Nanobody mutants against the OCT domain of Lactococcus lactis subsp. lactis GTPase Obg

Target, the Obg OCT domain: GFEEEEKPFKVSRDDDGGWRLSGDKIERLFIMTNFDHDESVMKFARQMRAMGVDETLRSMGAKDGDYVRIQKFEFEFVD

Starting nanobody, numbered sequentially along the chain: QVQLVESGGGLVQPGGSLRLSCAASGFTFDIIAETWVRQAPGKGPEWIATIINGTYKTYADSTKGRFTISRDNAKNTLYLQMTSLKPEDTALYYCARVEYDPETGEIFDYRGPGTQVTVSS

Predicted starting complex, target first:
């Protein structure tokens, strides 16, 4: 069939307004990423782009400096 | 091919601030990671901070809250703003970049020669 896949993540807001990413696939990706290794960072970056995380956050109004969180990890969004 | 050149290092007293720059020149493919790393004499390299896909910043625990990574897209320049500097921050600081050619799938890793930061009373 055609490849209209359900998004592998959900976006919600924390109490302080931060963006929270959840879902089995995206949480597994973050747990397995080792930011000290170029190959792991590259794989992470490609999968985030392929899943449309960046685009989804921007379309929902994410702004420069917003926190983006998944499990215990926290990133600062850059517009 | 990209060439990376760091600047802005120097001697500073504890509690001081410095802003490091990493200027990129030459042809640029798709940038997927931009990183600051430091290396103190006799020690291995220590990761400081990375911008992923130009979109997500992440920091090492040792410098979180004191160091800020940023970039100026128009100048193709990566920055590290350092505040509350301590003697243990003394190191050679260098930037690194991972780029991707979407036409061929090739991955390119670049690293600058570094700029020395010395924090001493």
């Amino acid at each position: 069939g055609f490849e209209e896949e359900e998004k592998p993540f959900k976006v919600s807001r924390d109490d302080d307004g931060g963006w929270r990413l959840s879902g089995d696939k995206i949480e597994r990706l973050f747990i397995m990423t080792n930011f000290d290794h170029d190959e792991s960072v590259m794989k992470f970056a490609r999968q985030m782009r392929a899943m449309g995380v960046d685009e989804t956050l921007r379309s929902m109004g994410a702004k420069d400096g917003d926190y983006v969180r998944i499990q215990k990890f926290e990133f600062e969004f850059v517009d | 091919q990209v060439q990376l050149v760091e600047s802005g290092g120097g001697l500073v007293q504890p509690g001081g601030s410095l802003r490091l720059s990493c200027a990129a020149s030459g042809f640029t493919f798709d940038i997927i990671a931009e990183t600051w790393v430091r290396q103190a004499p006799g020690k291995g390299p220590e990761w400081i901070a990375t911008i992923i896909n130009g979109t997500y910043k992440t920091y090492a625990d040792s410098t979180k809250g004191r160091f800020t990574i940023s970039r100026d897209n128009a100048k193709n320049t990566l920055y590290l703003q350092m505040t509350s500097l301590k003697p243990e921050d003394t190191a050679l600081y260098y930037c690194a970049r991972v780029e991707y050619d979407p036409e061929t799938g090739e991955i390119f890793d670049y690293r600058g020669p570094g700029t020395q930061v010395t924090v001493s009373s």

All structures and binding outcomes here come from computation, and none is measured.

Mutant 1. The swap is N53V, in the binder's CDR2 loop. The starting sequence, which is the first working design, has no reliable pose on the target, so the contacts of N53 are unknown. The mutant is predicted to bind less strongly. It also lacks a reliable pose, leaving the loss unexplained.

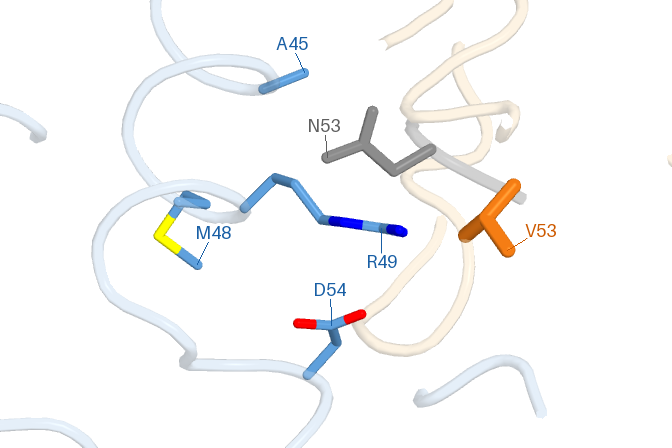
Binder swap N53V, with the old side chain gray, the new one orange, and target A45, M48, R49 and D54 blue. Each close-up shows one of several predicted models, with close polar atoms joined by dashes; the description keeps to bonds found in a majority of the models.

Mutant 2. N53Y puts an aromatic ring at the same position. In the model it underperforms the working design. Its placement is again uncertain, but losses with both valine and tyrosine suggest that a small polar side chain suits this spot.

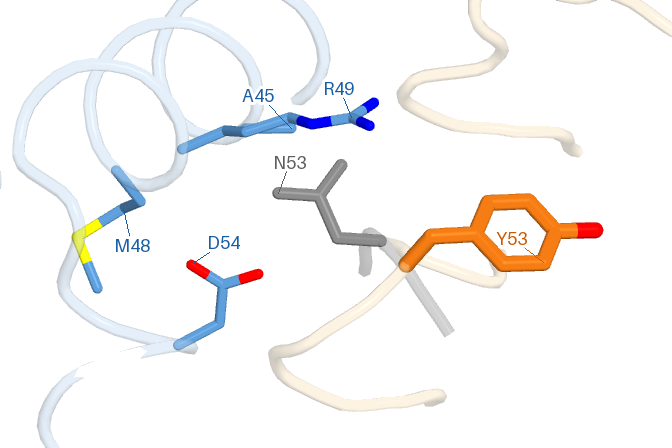
Binder swap N53Y with target A45, M48, R49 and D54.

Mutant 3. T55G removes a CDR2 side chain, and D109S removes a negative charge from CDR3. Together they make the nanobody a poorer predicted binder. There is no dependable pose to suggest which swap is responsible.

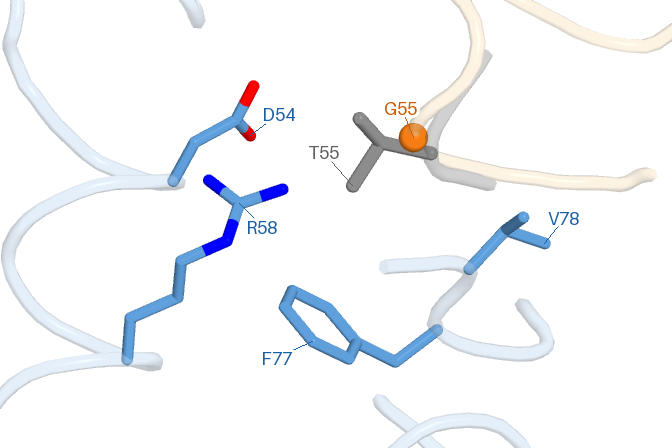
Binder swap T55G with target D54, R58, F77 and V78.

Mutant 4. I52V shortens a CDR2 side chain, while I107Y and D109F add rings to CDR3. The computed interaction is about as strong as before. The extra aromatic surface brings no settled pose, and the swaps are dropped.

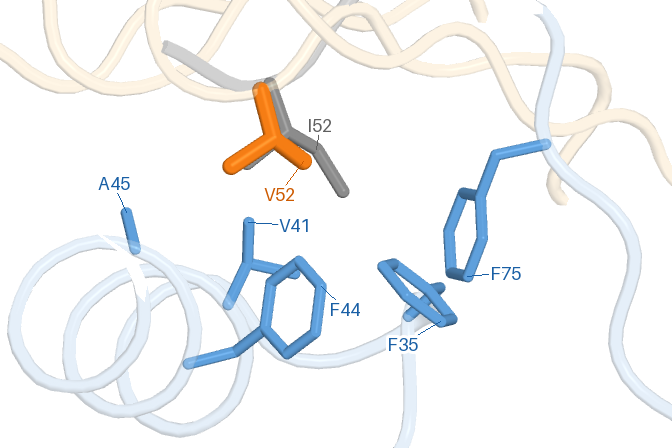
Binder swap I52V with target F35, V41, F44, A45 and F75.

Mutant 5. N53L and T55V make two polar CDR2 positions hydrophobic. Binding is expected to be weaker. The pose remains unresolved, and although the loss agrees with the earlier swaps at binder position 53, T55V may contribute.

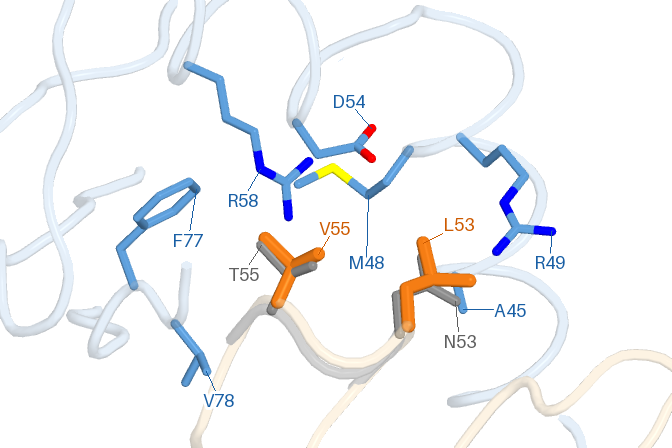
Binder swaps N53L and T55V with target A45, R49, D54 and F77.

Mutant 6. D30E lengthens an acidic CDR1 side chain, and T55I removes a CDR2 hydroxyl. This mutant is predicted to bind about as strongly as the working design. It offers no trustworthy contacts, and the starting sequence stays.

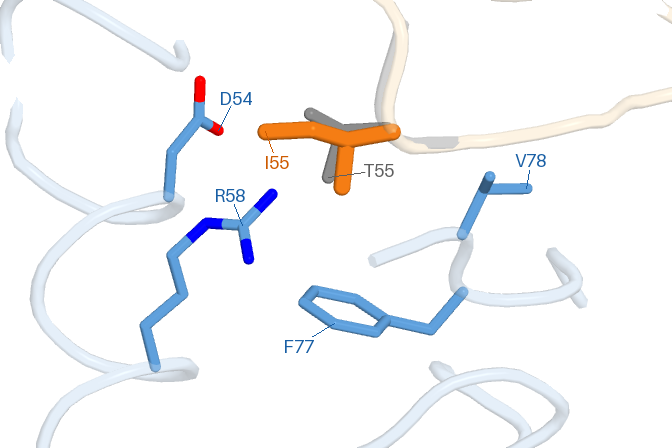
Binder swap T55I with target D54, R58, F77 and V78.

Mutant 7. T58I in CDR2 comes with V98T and T104S in CDR3, all at positions without known contacts. The set outperforms the working design in the model and is carried forward. A credible pose appears: binder I58 rests against target F35 and F75, binder T98 meets target M42, and S104 makes no lasting contact. Isoleucine plausibly suits two phenylalanines better than threonine does, although no single swap can take the credit.

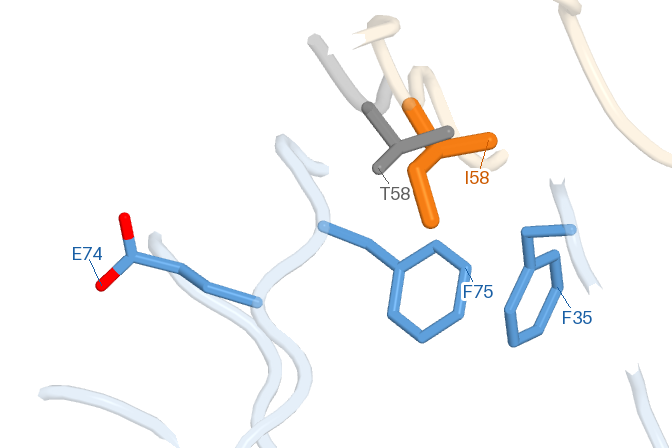
Binder swap T58I with target F35, E74 and F75.

Mutant 8. Y56F removes the hydroxyl from a CDR2 tyrosine that lies among target M48, D54, L57, F75 and F77 and hydrogen-bonds to the D54 backbone. The swap makes a better predicted binder and is kept. F56 loses that bond, retains the packing and adds target V53. This pocket between helix and strand is largely hydrophobic, so burying a hydroxyl probably costs more than its hydrogen bond repays.

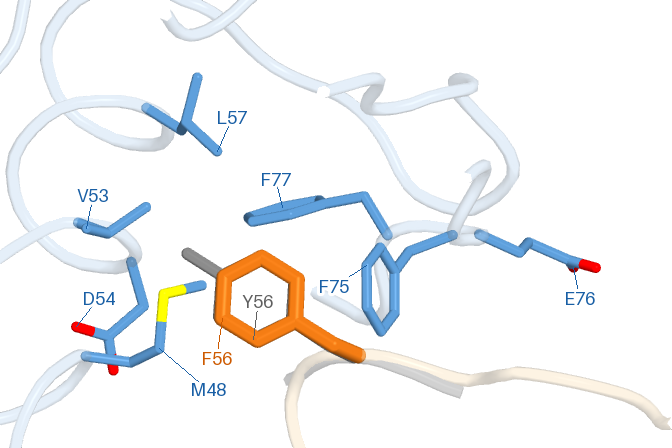
Binder swap Y56F with target M48, V53, D54, L57, F75 and F77.

Mutant 9. G54K and K57Y are both in CDR2. Binder G54 only grazes target V78, while K57 touches target E76 and V78 and shares a backbone hydrogen bond with E76. The computed interaction is essentially undisturbed, and neither swap is kept. K54 stays at the fringe, and Y57 retains the backbone bond and the V78 contact. A bond between backbones can survive a change of side chain, which may explain the tolerance.

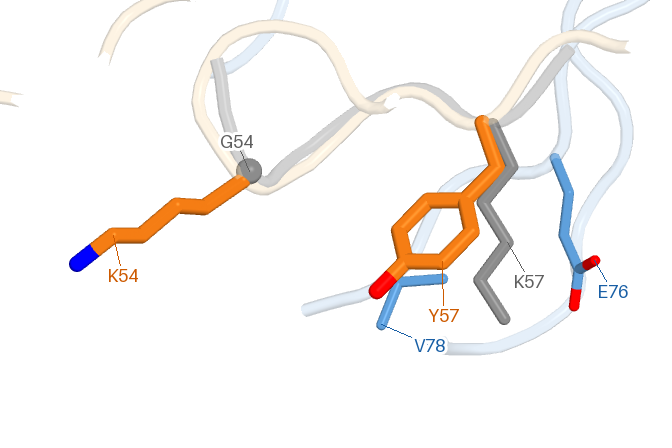
Binder swaps G54K and K57Y with target E76 and V78.

Mutant 10. I32S changes a CDR1 residue that brushes target M42, A45 and R49, and D109S changes one with no steady partner. Binding is expected to be far tighter, and both swaps join the working design. Binder S109 and T98 now hydrogen-bond to target D38. S32 makes little contact, but neighbouring I31 settles against target A45 and R46. The smaller residue may let CDR1 approach the helix, and losing the aspartate may ease repulsion from D38, but this mutant cannot separate the two effects.

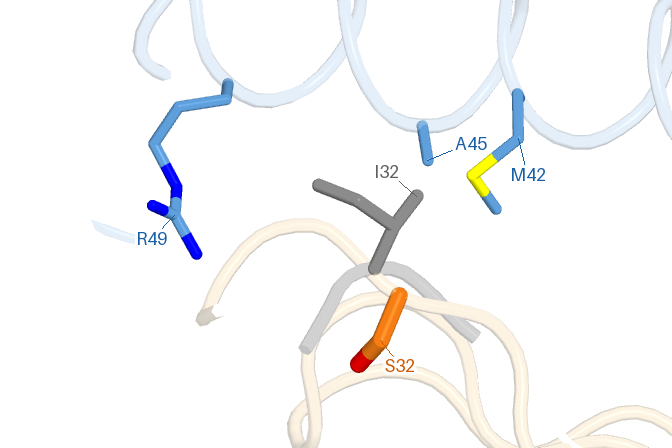
Binder swap I32S with target M42, A45 and R49.

Mutant 11. K57R replaces a lysine that now forms a salt bridge with target E76, alongside its backbone bond and its packing against E76 and V78. The mutant is predicted to bind less strongly. R57 bridges to both target D64 and E76 and keeps the backbone bond, though it no longer packs against E76. These contacts do not clearly explain the loss.

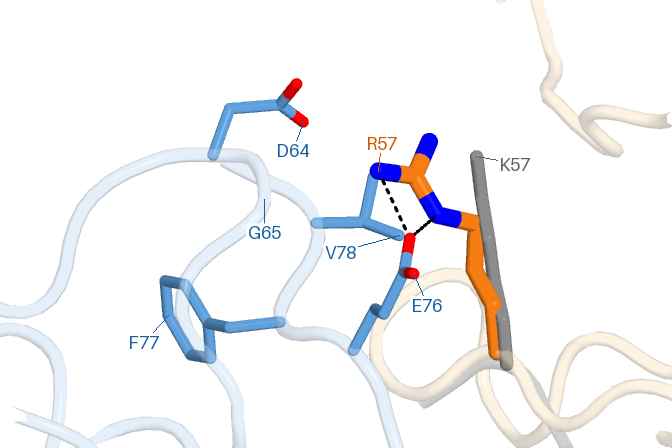
Binder swap K57R with target D64, E76 and V78.

Mutant 12. F56H changes the ring surrounded by target M48, V53, D54, L57, F75 and F77. It underperforms the working design in the model. H56 hydrogen-bonds to target D54 and reaches V68, but loses V53 and L57. As with tyrosine, a polar ring seems to suit this pocket less well than phenylalanine, even when it finds a bonding partner.

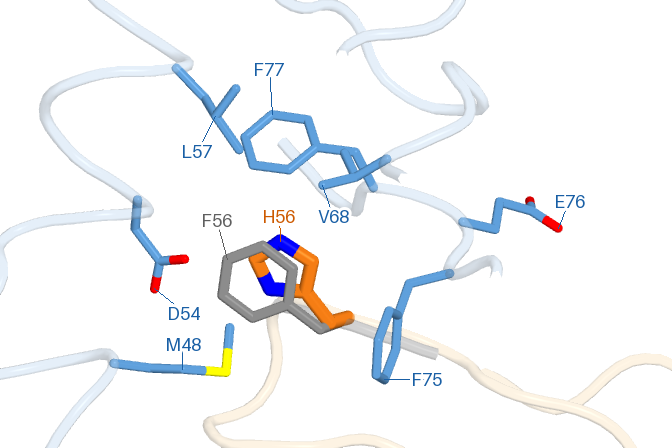
Binder swap F56H with target M48, D54, L57, V68, F75 and F77.

Mutant 13. T98V and S109D restore two starting residues. Both outgoing side chains hydrogen-bond to target D38, and T98 also lies against D38 and M42. The result is a roughly equivalent predicted binder, so the working design stands. V98 keeps the packing, both bonds disappear, and D109 puts a like charge near target D38. Those bonds therefore look dispensable, which points indirectly to I32S as the larger contributor in mutant 10.

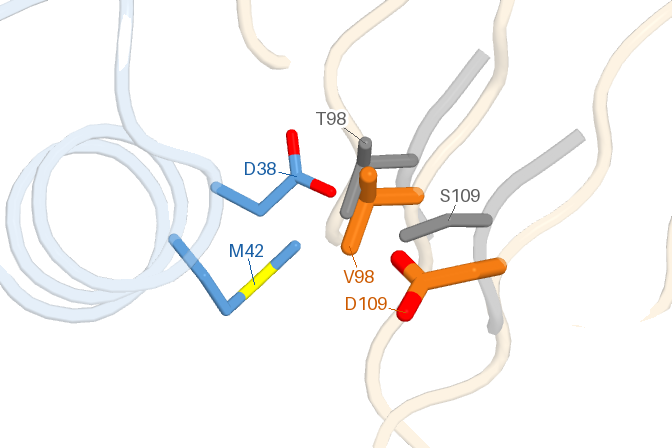
Binder swaps T98V and S109D with target D38 and M42.

Mutant 14. K57S removes the lysine salt-bridged to target E76, and I58W enlarges a residue currently touching target F75. The computed interaction is reinforced, and both swaps are kept. S57 preserves the backbone pairing and adds a hydrogen bond to the E76 backbone, while W58 spans target F35, F73 and F75. Broader aromatic packing and a closer fit along the strand could each help. The bonds to target D38 vanish, again suggesting they matter little.

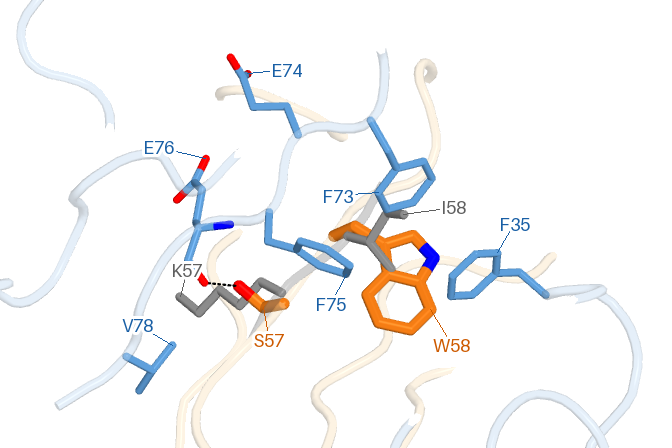
Binder swaps K57S and I58W with target F35, F73, F75 and E76.

Mutant 15. N53F is paired with E99F in CDR3. Binder N53 touches target A45 and R49 and hydrogen-bonds to the A45 backbone, while E99 skims target M42. Binding is expected to be weaker. F53 adds target M48 and D54 but gives up the hydrogen bond, and F99 remains peripheral. Losing the asparagine is a plausible cause, consistent with every earlier swap there, though E99F is not tested alone.

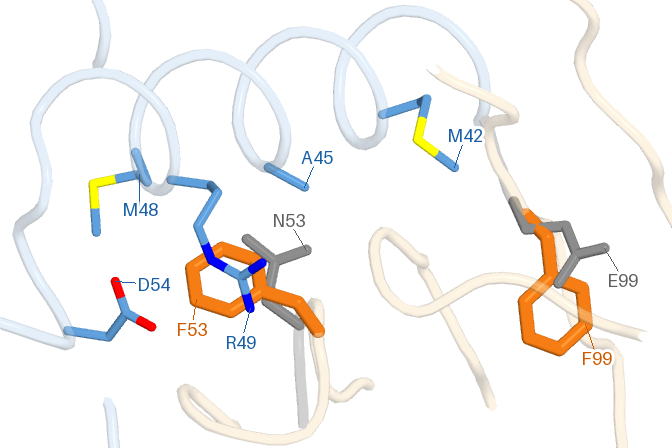
Binder swaps N53F and E99F with target M42, A45, M48, R49 and D54.

Mutant 16. G54Y puts a large ring on the glycine that lightly contacts target V78. The mutant is predicted to bind less strongly. Y54 reaches target D79, but binder N53 loses its bond to target A45, and binder T55 loses its packing against target D54. The ring may displace its neighbours in the loop. Glycine itself does not seem essential, since lysine is tolerated in mutant 9.

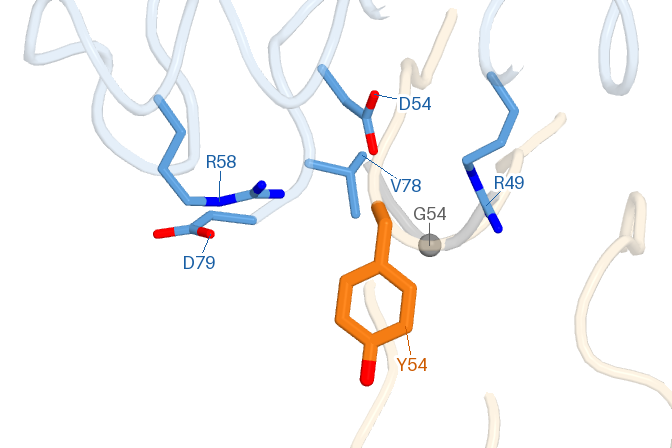
Binder swap G54Y with target R49, D54, R58, V78 and D79.

Mutant 17. S57K and W58T return two positions to their starting residues, replacing the serine bonded to target E76 and the tryptophan covering target F35, F73 and F75. The pair underperforms the working design in the model. K57 regains its salt bridge and the bonds to target D38 return, but T58 reaches only F75. The recovered polar contacts apparently cannot make up for the lost aromatic packing and serine hydrogen bond.

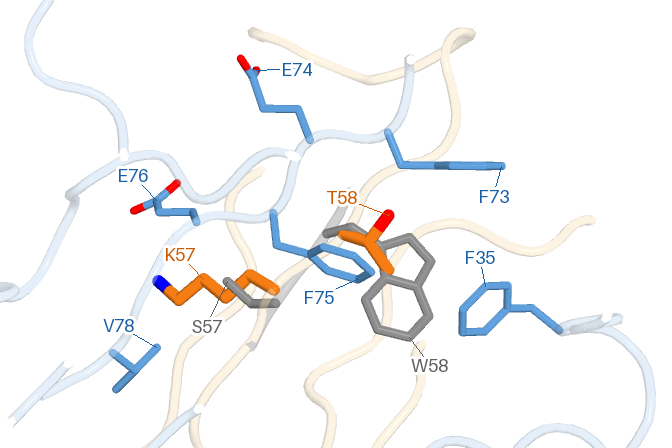
Binder swaps S57K and W58T with target F35, F73, F75 and E76.

The best design overall is mutant 14, which carries I32S, Y56F, K57S, T58W, V98T, T104S and D109S relative to the start. Its interface is confidently modelled, and it is predicted to bind far better than the starting nanobody.

Final sequence: QVQLVESGGGLVQPGGSLRLSCAASGFTFDISAETWVRQAPGKGPEWIATIINGTFSWYADSTKGRFTISRDNAKNTLYLQMTSLKPEDTALYYCARTEYDPESGEIFSYRGPGTQVTVSS

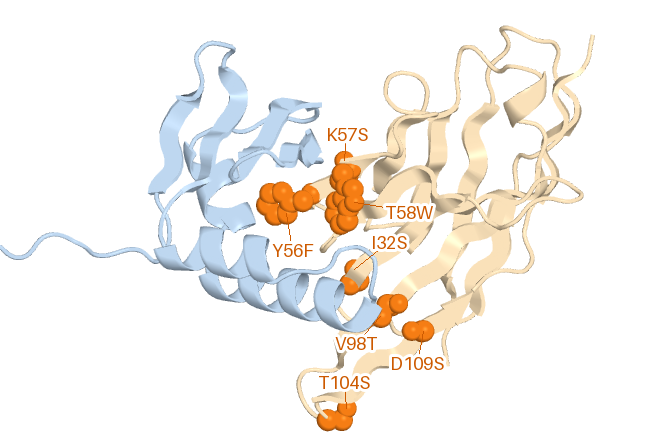
The final complex, with the target pale blue, the binder pale orange and side chains that differ from the start as orange spheres.

The predictions favor a binder whose CDR2 carries the interface. Position 56 does best with phenylalanine, filling the pocket lined by target M48, V53, L57, V68, F75 and F77. Tryptophan at 58 covers target F35, F73 and F75, and is favored together with serine at 57, which bonds to the target strand at E76. Asparagine at 53 holds the helix at target A45. Outside CDR2, a small residue at 32 appears helpful, though it is never tested alone, and position 98 seems to accept threonine or valine against target M42.

The predictions argue against polar rings at binder position 56, hydrophobic or aromatic replacements at 53, tyrosine at 54 and arginine at 57. Extra salt bridges and hydrogen bonds to target D38 do not reliably improve modelled binding, and covering the target's hydrophobic surface appears to matter more.